# Editing a minibinder against a DUF3144 domain-containing protein

The target was a DUF3144 domain-containing protein from Alphaproteobacteria. Its binding site combined a largely hydrophobic C-terminal helix and the loop before it with a more polar patch, where an earlier helix ends in a turn.

Target sequence: MTEESDELTLNTQIANQFINIANSLISDGKPAMAIASGLRHASANFSAFAIASSQLTPPPLDTLNSEFNELFTYYFERHRENTPNDLGLEALIEKAKNEI

Starting binder sequence: SELLRRIQEILRNASDYLGYADQLDELFQVAKLYVKKFGQEGDPEWQEALRRLENLVGAAKRVAAARAANN

The two are predicted to dock like this:
């Protein structure tokens, strides 16, 4: 975690904070699709605020859309890949079974 | 306990686990047995962890079902 923070850009560090909130909402039982929609809504709102505050006219919507499409495509392909590593779940399950 | 701590780590990173519905469900069942074995049913931390883990299992099952419907 600390070493990754040293190598992350500011934008990625901020995005990770929002992902922490999204993970908490999943654990509270909120549907993942609703969380994703809420994030898109919040992003549009704050991006409009930031752009308007900077007096950028016309707003650079093509650039924003292209960036989103590239990021979505990248993450979608990574999430479709089922890794052989189950993030340690099988080992945790076996350890817990042995303690019961 | 170490099991509780590991479950809480999983819950903090819940979206990373959405592809592992079967393993999460098994972890949930084992965690319920663990809590019963060691008399932890009244521990509010365990109660909250089990509630949230059950929610995560449900979310992961919905992901698995959506993937099956889309090929």

The binder had 71 residues in three helices. Each round edited the parent sequence, meaning the best design up to that point. All structures and outcomes described here were predicted by a model, and none was tested experimentally.

## Round 1: L to I at position 24

Binder L24, in helix 2, rested against target L89. With isoleucine there, the predicted affinity stayed about where it was. I24 still met L89, suggesting that either aliphatic shape suited this contact. The edit was not kept.

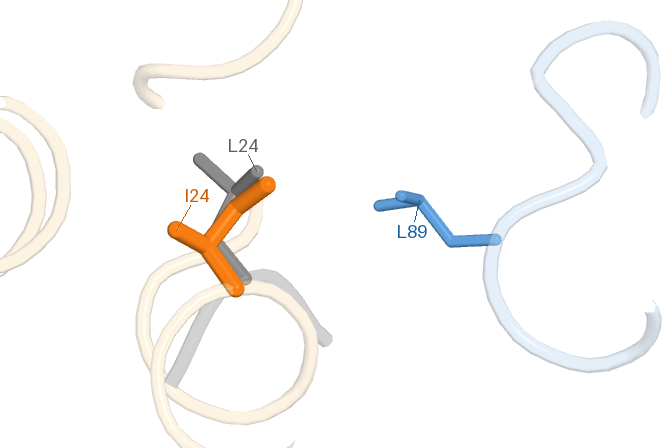
L to I at position 24 beside target L89, with the old side chain in gray, the new one in orange and the target in blue. The close-ups each come from a single predicted structure, whose polar contacts are dashed; some don't hold up in repeat predictions, and the text doesn't count them.

## Round 2: Y to I at position 20

Y20, in a binder loop, hydrogen-bonded to target T83 and the N85 backbone and lay against D86, L87 and L89. Following the edit, the binder was predicted to bind about as strongly as before. I20 lost the hydrogen bonds but kept the packing and reached target P84, so those bonds seemed dispensable. The parent sequence was retained.

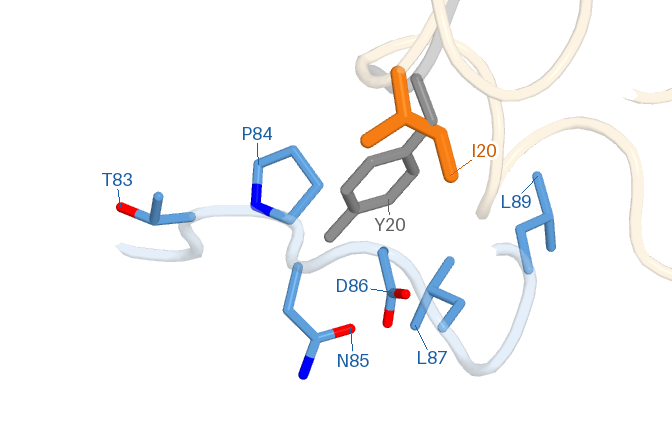
Y to I at position 20, with target T83 through L87 and L89.

## Round 3: Y to I at position 17 and K to R at position 37

Binder Y17, in helix 1, contacted target L87 and L89, while K37, in helix 2, hydrogen-bonded to the backbone of target I100. As for this pair, the binder ended up binding worse in the prediction. No reliable bound arrangement emerged, so the loss could not be traced to either edit. Both were discarded.

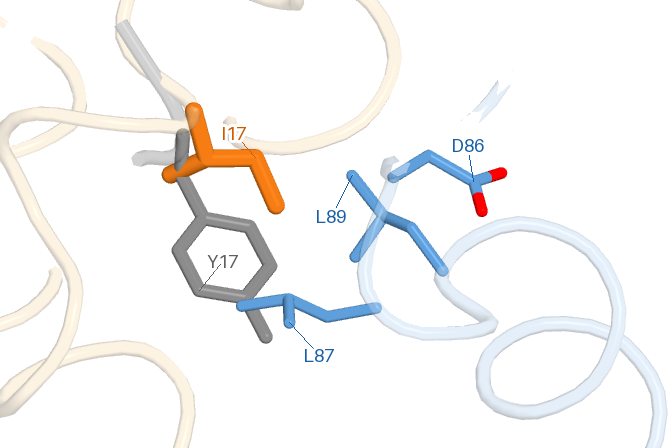
Y to I at position 17, with target D86, L87 and L89.

## Round 4: Y to F at position 17

This edit removed the hydroxyl from the binder ring that lay against target L87 and L89. With phenylalanine, the computed affinity was essentially unchanged. F17 met the same leucines, which suggested that the ring sufficed for this contact. Tyrosine stayed in the parent sequence.

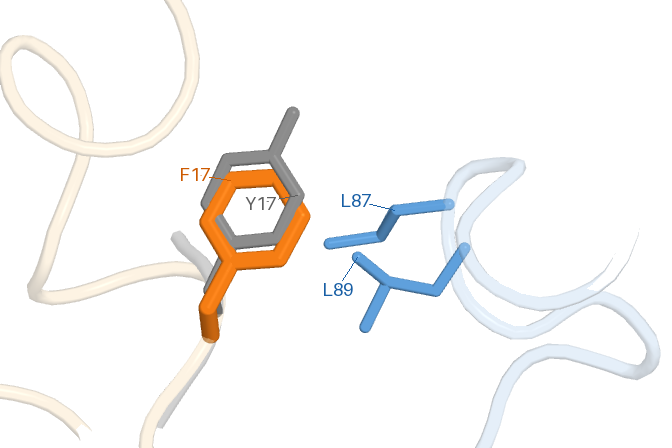
Y to F at position 17, with target L87 and L89.

## Round 5: R to N at position 51

Binder R51, in helix 3, formed a salt bridge with target D28. Following the edit, modelled binding was about as strong as before. N51 made no lasting target contact, but binder E48 also no longer sat near the like-charged D28, so less repulsion may have offset the lost attraction. The edit was not carried forward.

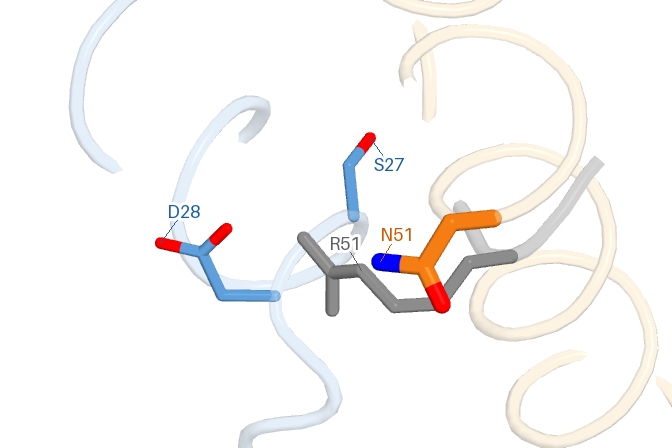
R to N at position 51, with target S27 and D28.

## Round 6: S to A at position 15 and Y to H at position 20

Binder S15, in helix 1, hydrogen-bonded to target N23 through both backbone and side chain, and Y20 lay along the target loop around N85. As for these edits, the binder was predicted to bind about as well as before. A15 kept the backbone bond, while H20 touched target D86 and L89 without hydrogen bonding. The lost side-chain bonds appeared to matter little. Neither edit was kept.

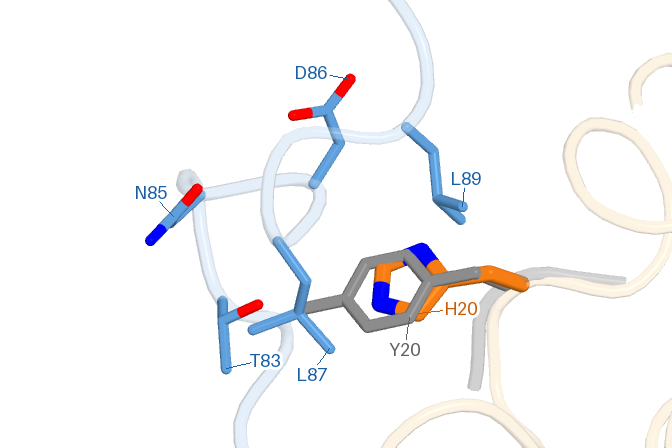
Y to H at position 20, with target T83, N85, D86, L87 and L89.

## Round 7: E to D at position 26

Binder E26, in helix 2, touched target I93 and formed a salt bridge with K97, but also sat near the acidic E90. With the shorter aspartate, the predicted affinity held about level. D26 lost the favorable contacts and remained near E90, implying that they had contributed little. The parent sequence stood.

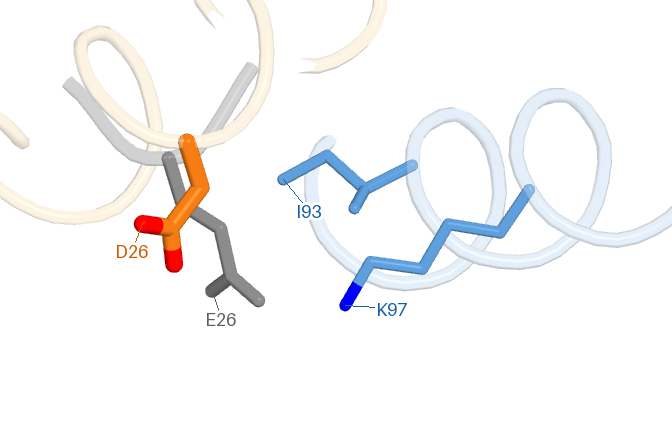
E to D at position 26, with target I93 and K97.

## Round 8: L to M at position 24 and N to H at position 55

Binder L24 contacted target L89, and N55, in helix 3, hydrogen-bonded to the target S27 backbone and touched G29. Following these edits, the binder was predicted to bind more weakly and could not be placed reliably on the target. Histidine may have fitted the turn poorly, but neither edit was tested alone. Both were dropped.

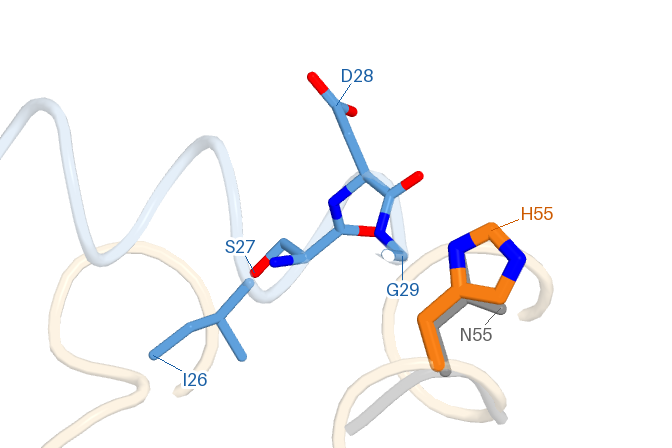
N to H at position 55, with target I26 through G29.

## Round 9: N to A at position 13

Binder N13, in helix 1, only grazed target N23. As for alanine here, the modelled binder ended up binding about equally well. A13 was just as marginal a contact, consistent with a position at the rim of the interface. The edit was not adopted.

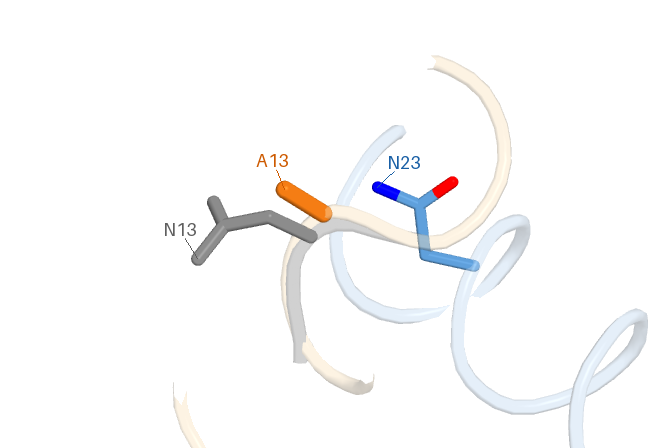
N to A at position 13, with target N23.

## Round 10: R to N at position 52 and N to M at position 55

Binder R52, in helix 3, hydrogen-bonded to target S24, lay against S27 and formed a salt bridge with D28. Nearby, N55 bonded to the target S27 backbone. With both edits, the predicted affinity fell, and the complex had no dependable geometry. Removing polar groups matched to this helix end was a plausible cause, though the share of each edit was unknown. Neither was retained.

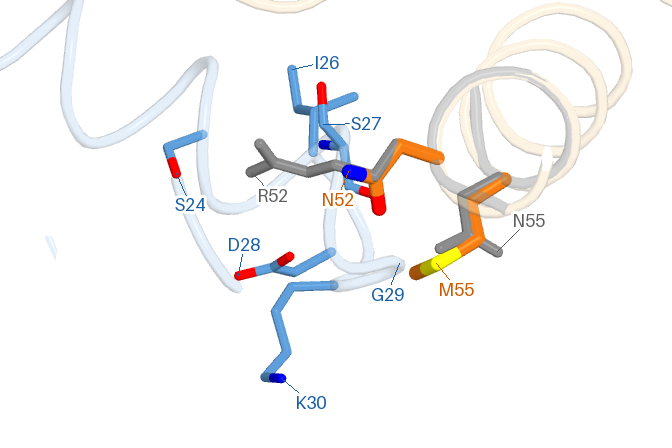
R to N at position 52 and N to M at position 55, overlaid on the parent's pose, with target S24 and I26 through K30.

## Round 11: Q to F at position 23

Binder Q23, in helix 2, leaned on target L89. Following the edit, the binder was predicted to bind far more weakly. The model gave no trustworthy placement from which to read new contacts, but a rigid ring may have crowded a space that flexible, polar glutamine could occupy. The edit was rejected.

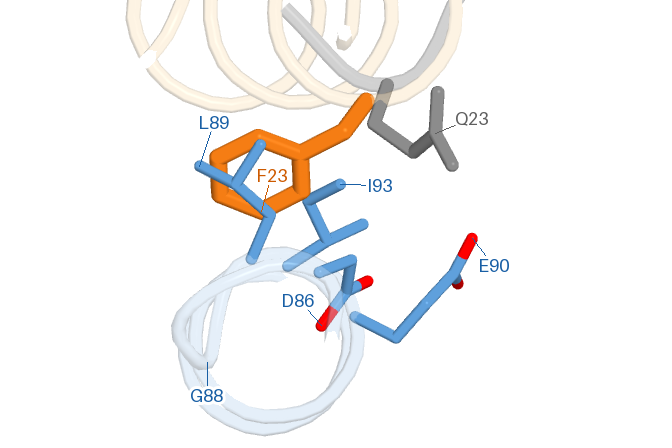
Q to F at position 23, overlaid on the parent's pose, with target D86, G88, L89, E90 and I93.

## Round 12: Y to F at position 17 and L to I at position 24

Binder Y17 and L24 both contacted target L89, and Y17 also met L87. As for combining these earlier edits, the binder ended up with much the same predicted binding. F17 and I24 preserved those contacts, probably because size and hydrophobicity changed little. The parent sequence was unchanged.

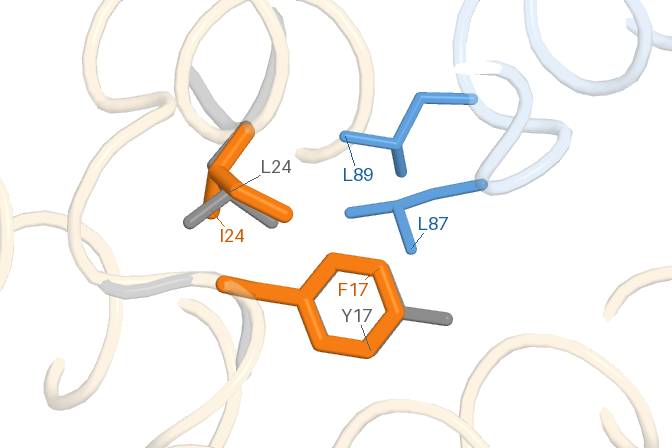
Y to F at position 17 and L to I at position 24, with target L87 and L89.

## Round 13: D to Q at position 16

Binder D16, in helix 1, lightly brushed target L87. With glutamine, the predicted affinity rose. Q16 also only brushed L87, and binder Y20 lost its hydrogen bond to target T83, so the contacts did not explain the gain. Removing a negative charge near the loop bearing target D86 may have helped. This variant became the parent sequence.

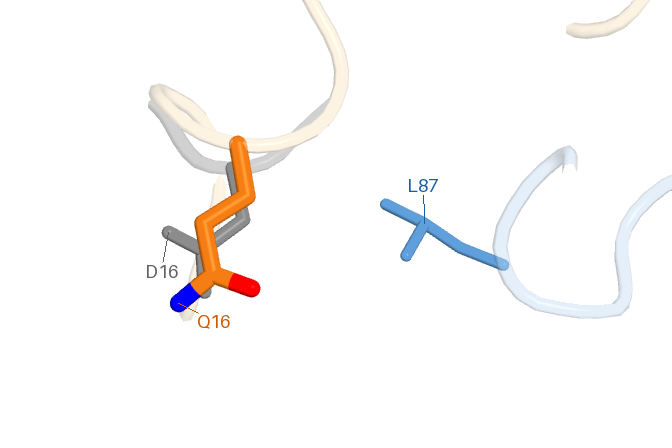
D to Q at position 16, with target L87.

## Round 14: I to V at position 10 and R to N at position 62

Binder I10, in helix 1, skimmed target L89 and L92, and R62, in helix 3, just reached target G29. Following the edits, computed binding was about as strong as before. V10 skimmed only L89, and N62 had no persistent contact, so apparently little of value was lost. The edits were set aside.

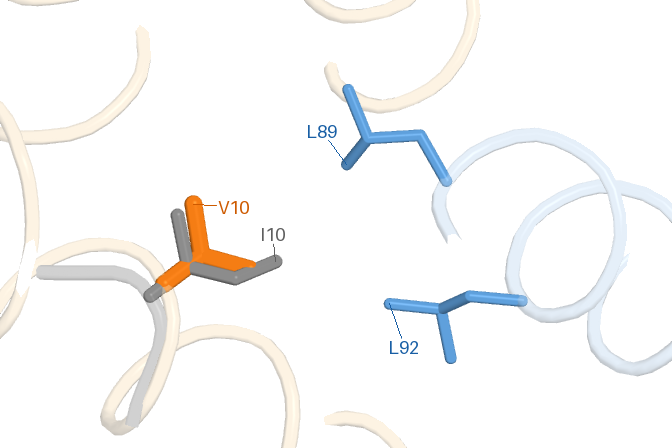
I to V at position 10, with target L89 and L92.

## Round 15: L to S at position 18

Binder L18, in helix 1, sat against target I26. As for serine here, the binder ended up binding worse in the model. S18 had no stable target contact, and the small polar side chain probably left the hydrophobic I26 less covered. Leucine was retained.

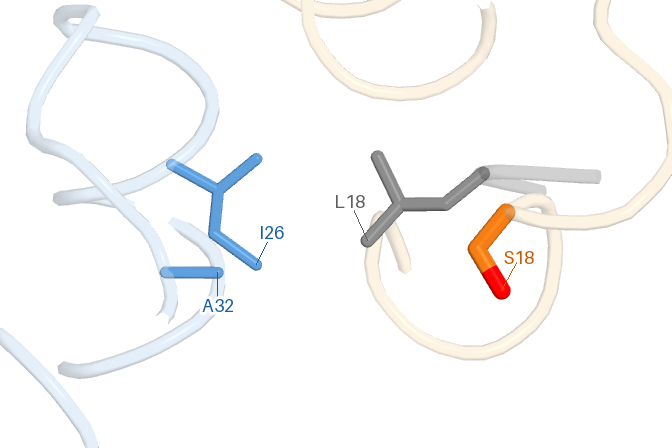
L to S at position 18, with target I26 and A32.

## Round 16: L to F at position 3

Binder L3, early in helix 1, contacted target L92 and A96. With phenylalanine, the expected affinity stayed about the same. F3 met the same residues, suggesting room for a larger hydrophobic group but no benefit from it. The edit was not kept.

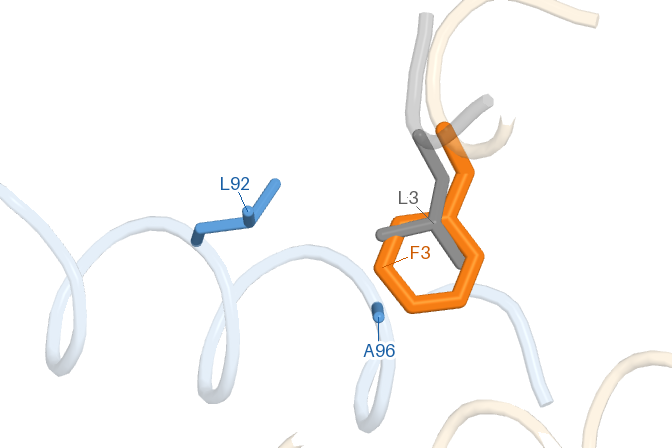
L to F at position 3, with target L92 and A96.

## Round 17: E to A at position 2 and S to R at position 15

In binder helix 1, E2 made glancing contact with target K95, and S15 hydrogen-bonded to target N23. Following these edits, the binder was predicted to bind more strongly. A2 had no lasting contact, whereas R15 kept the backbone bond to N23 and reached target I19. The backbone of binder A14 also gained a bond to N23. Arginine's long side chain may have added useful packing, but neither edit was isolated. Both entered the parent sequence.

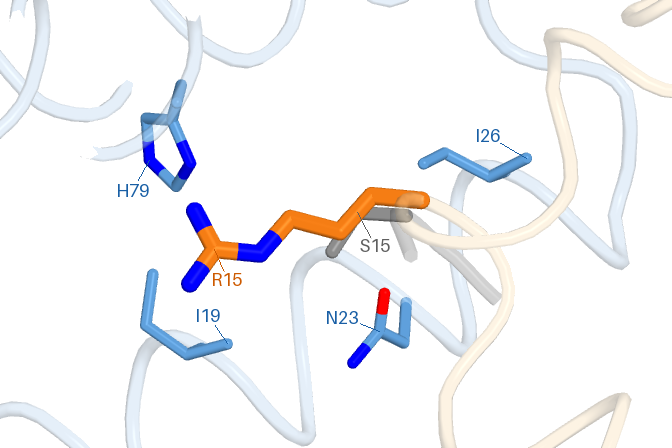
S to R at position 15, with target I19, N23, I26 and H79.

## Round 18: A to N at position 59

Binder A59, in helix 3, scarcely reached target I26. As for asparagine here, the binder ended up binding far better in the prediction. N59 hydrogen-bonded to the backbones of target I26 and K30 and lay against G29, although binder A14 and N55 lost some packing. Its amide probably satisfied exposed backbone groups at the end of the target helix, which alanine's methyl could not. The edit was carried forward.

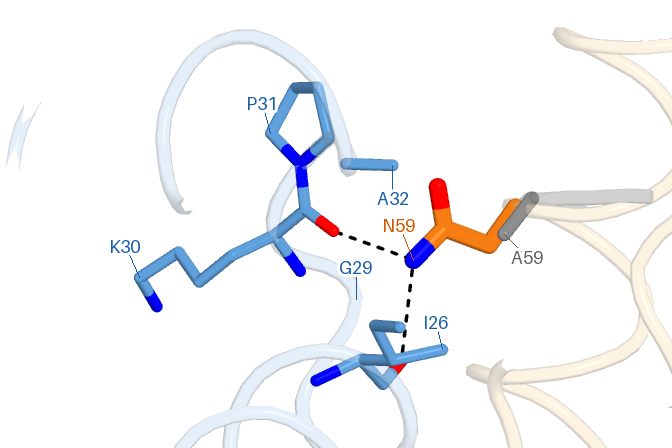
A to N at position 59, with target I26 and G29 through A32.

## Round 19: L to F at position 3 and Y to H at position 20

Binder L3 contacted target L92 and A96, and Y20 now rested on target D86, L87 and L89. With both edits, the predicted affinity remained about level. F3 kept leucine's partners, while H20 left L87 and bonded to the target P84 and N85 backbones. Binder N55 lost its bond to target S27, so gains and losses may have cancelled. Neither edit was kept.

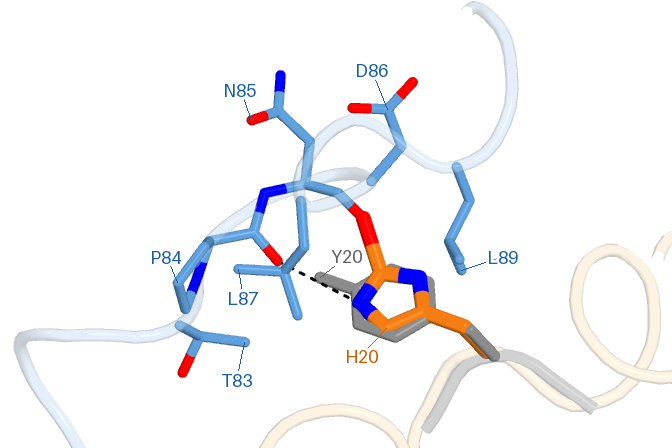
Y to H at position 20, with target T83 through L87 and L89.

## The resulting design

The best design came from round 18 and was predicted to bind far better than the start, with a confidently modelled interface. It carried E to A at position 2, S to R at position 15, D to Q at position 16 and A to N at position 59.

Final binder sequence: SALLRRIQEILRNARQYLGYADQLDELFQVAKLYVKKFGQEGDPEWQEALRRLENLVGNAKRVAAARAANN

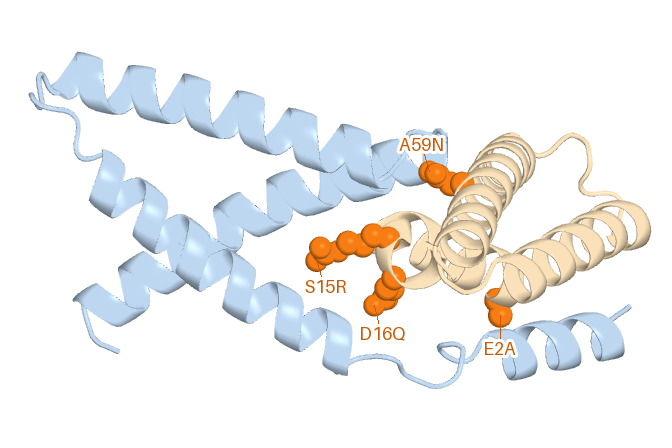
The final complex, with the target in pale blue, the binder in pale orange and the side chains that differ from the start as orange spheres.

## What the predictions favored

Along the target's C-terminal helix and preceding loop, the predictions favored mostly hydrophobic cover. Binder L3, Y17, Y20, L24, L27, V30 and Y34 supplied it, from target L87 to I100. Leucine or phenylalanine served at position 3, tyrosine or phenylalanine at 17, and leucine or isoleucine at 24. Position 20 accepted varied side chains that preserved packing.

At the polar patch, the predictions favored hydrogen bonding to the target backbone, above all from asparagine at binder position 59, along with a hydrophobic residue at 18 against target I26. Binder R52 and N55 added polar contacts, and the helix 1 backbone engaged target N23. Glutamine was preferred to aspartate at position 16, and arginine at 15 was favored together with alanine at 2. The salt bridges from binder E26 and R51 each appeared dispensable.

The predictions argued against phenylalanine at binder position 23 most strongly, and also against serine at 18. They disfavored isoleucine at 17 with arginine at 37, methionine at 24 with histidine at 55, and asparagine at 52 with methionine at 55, without showing which member of each pair was responsible.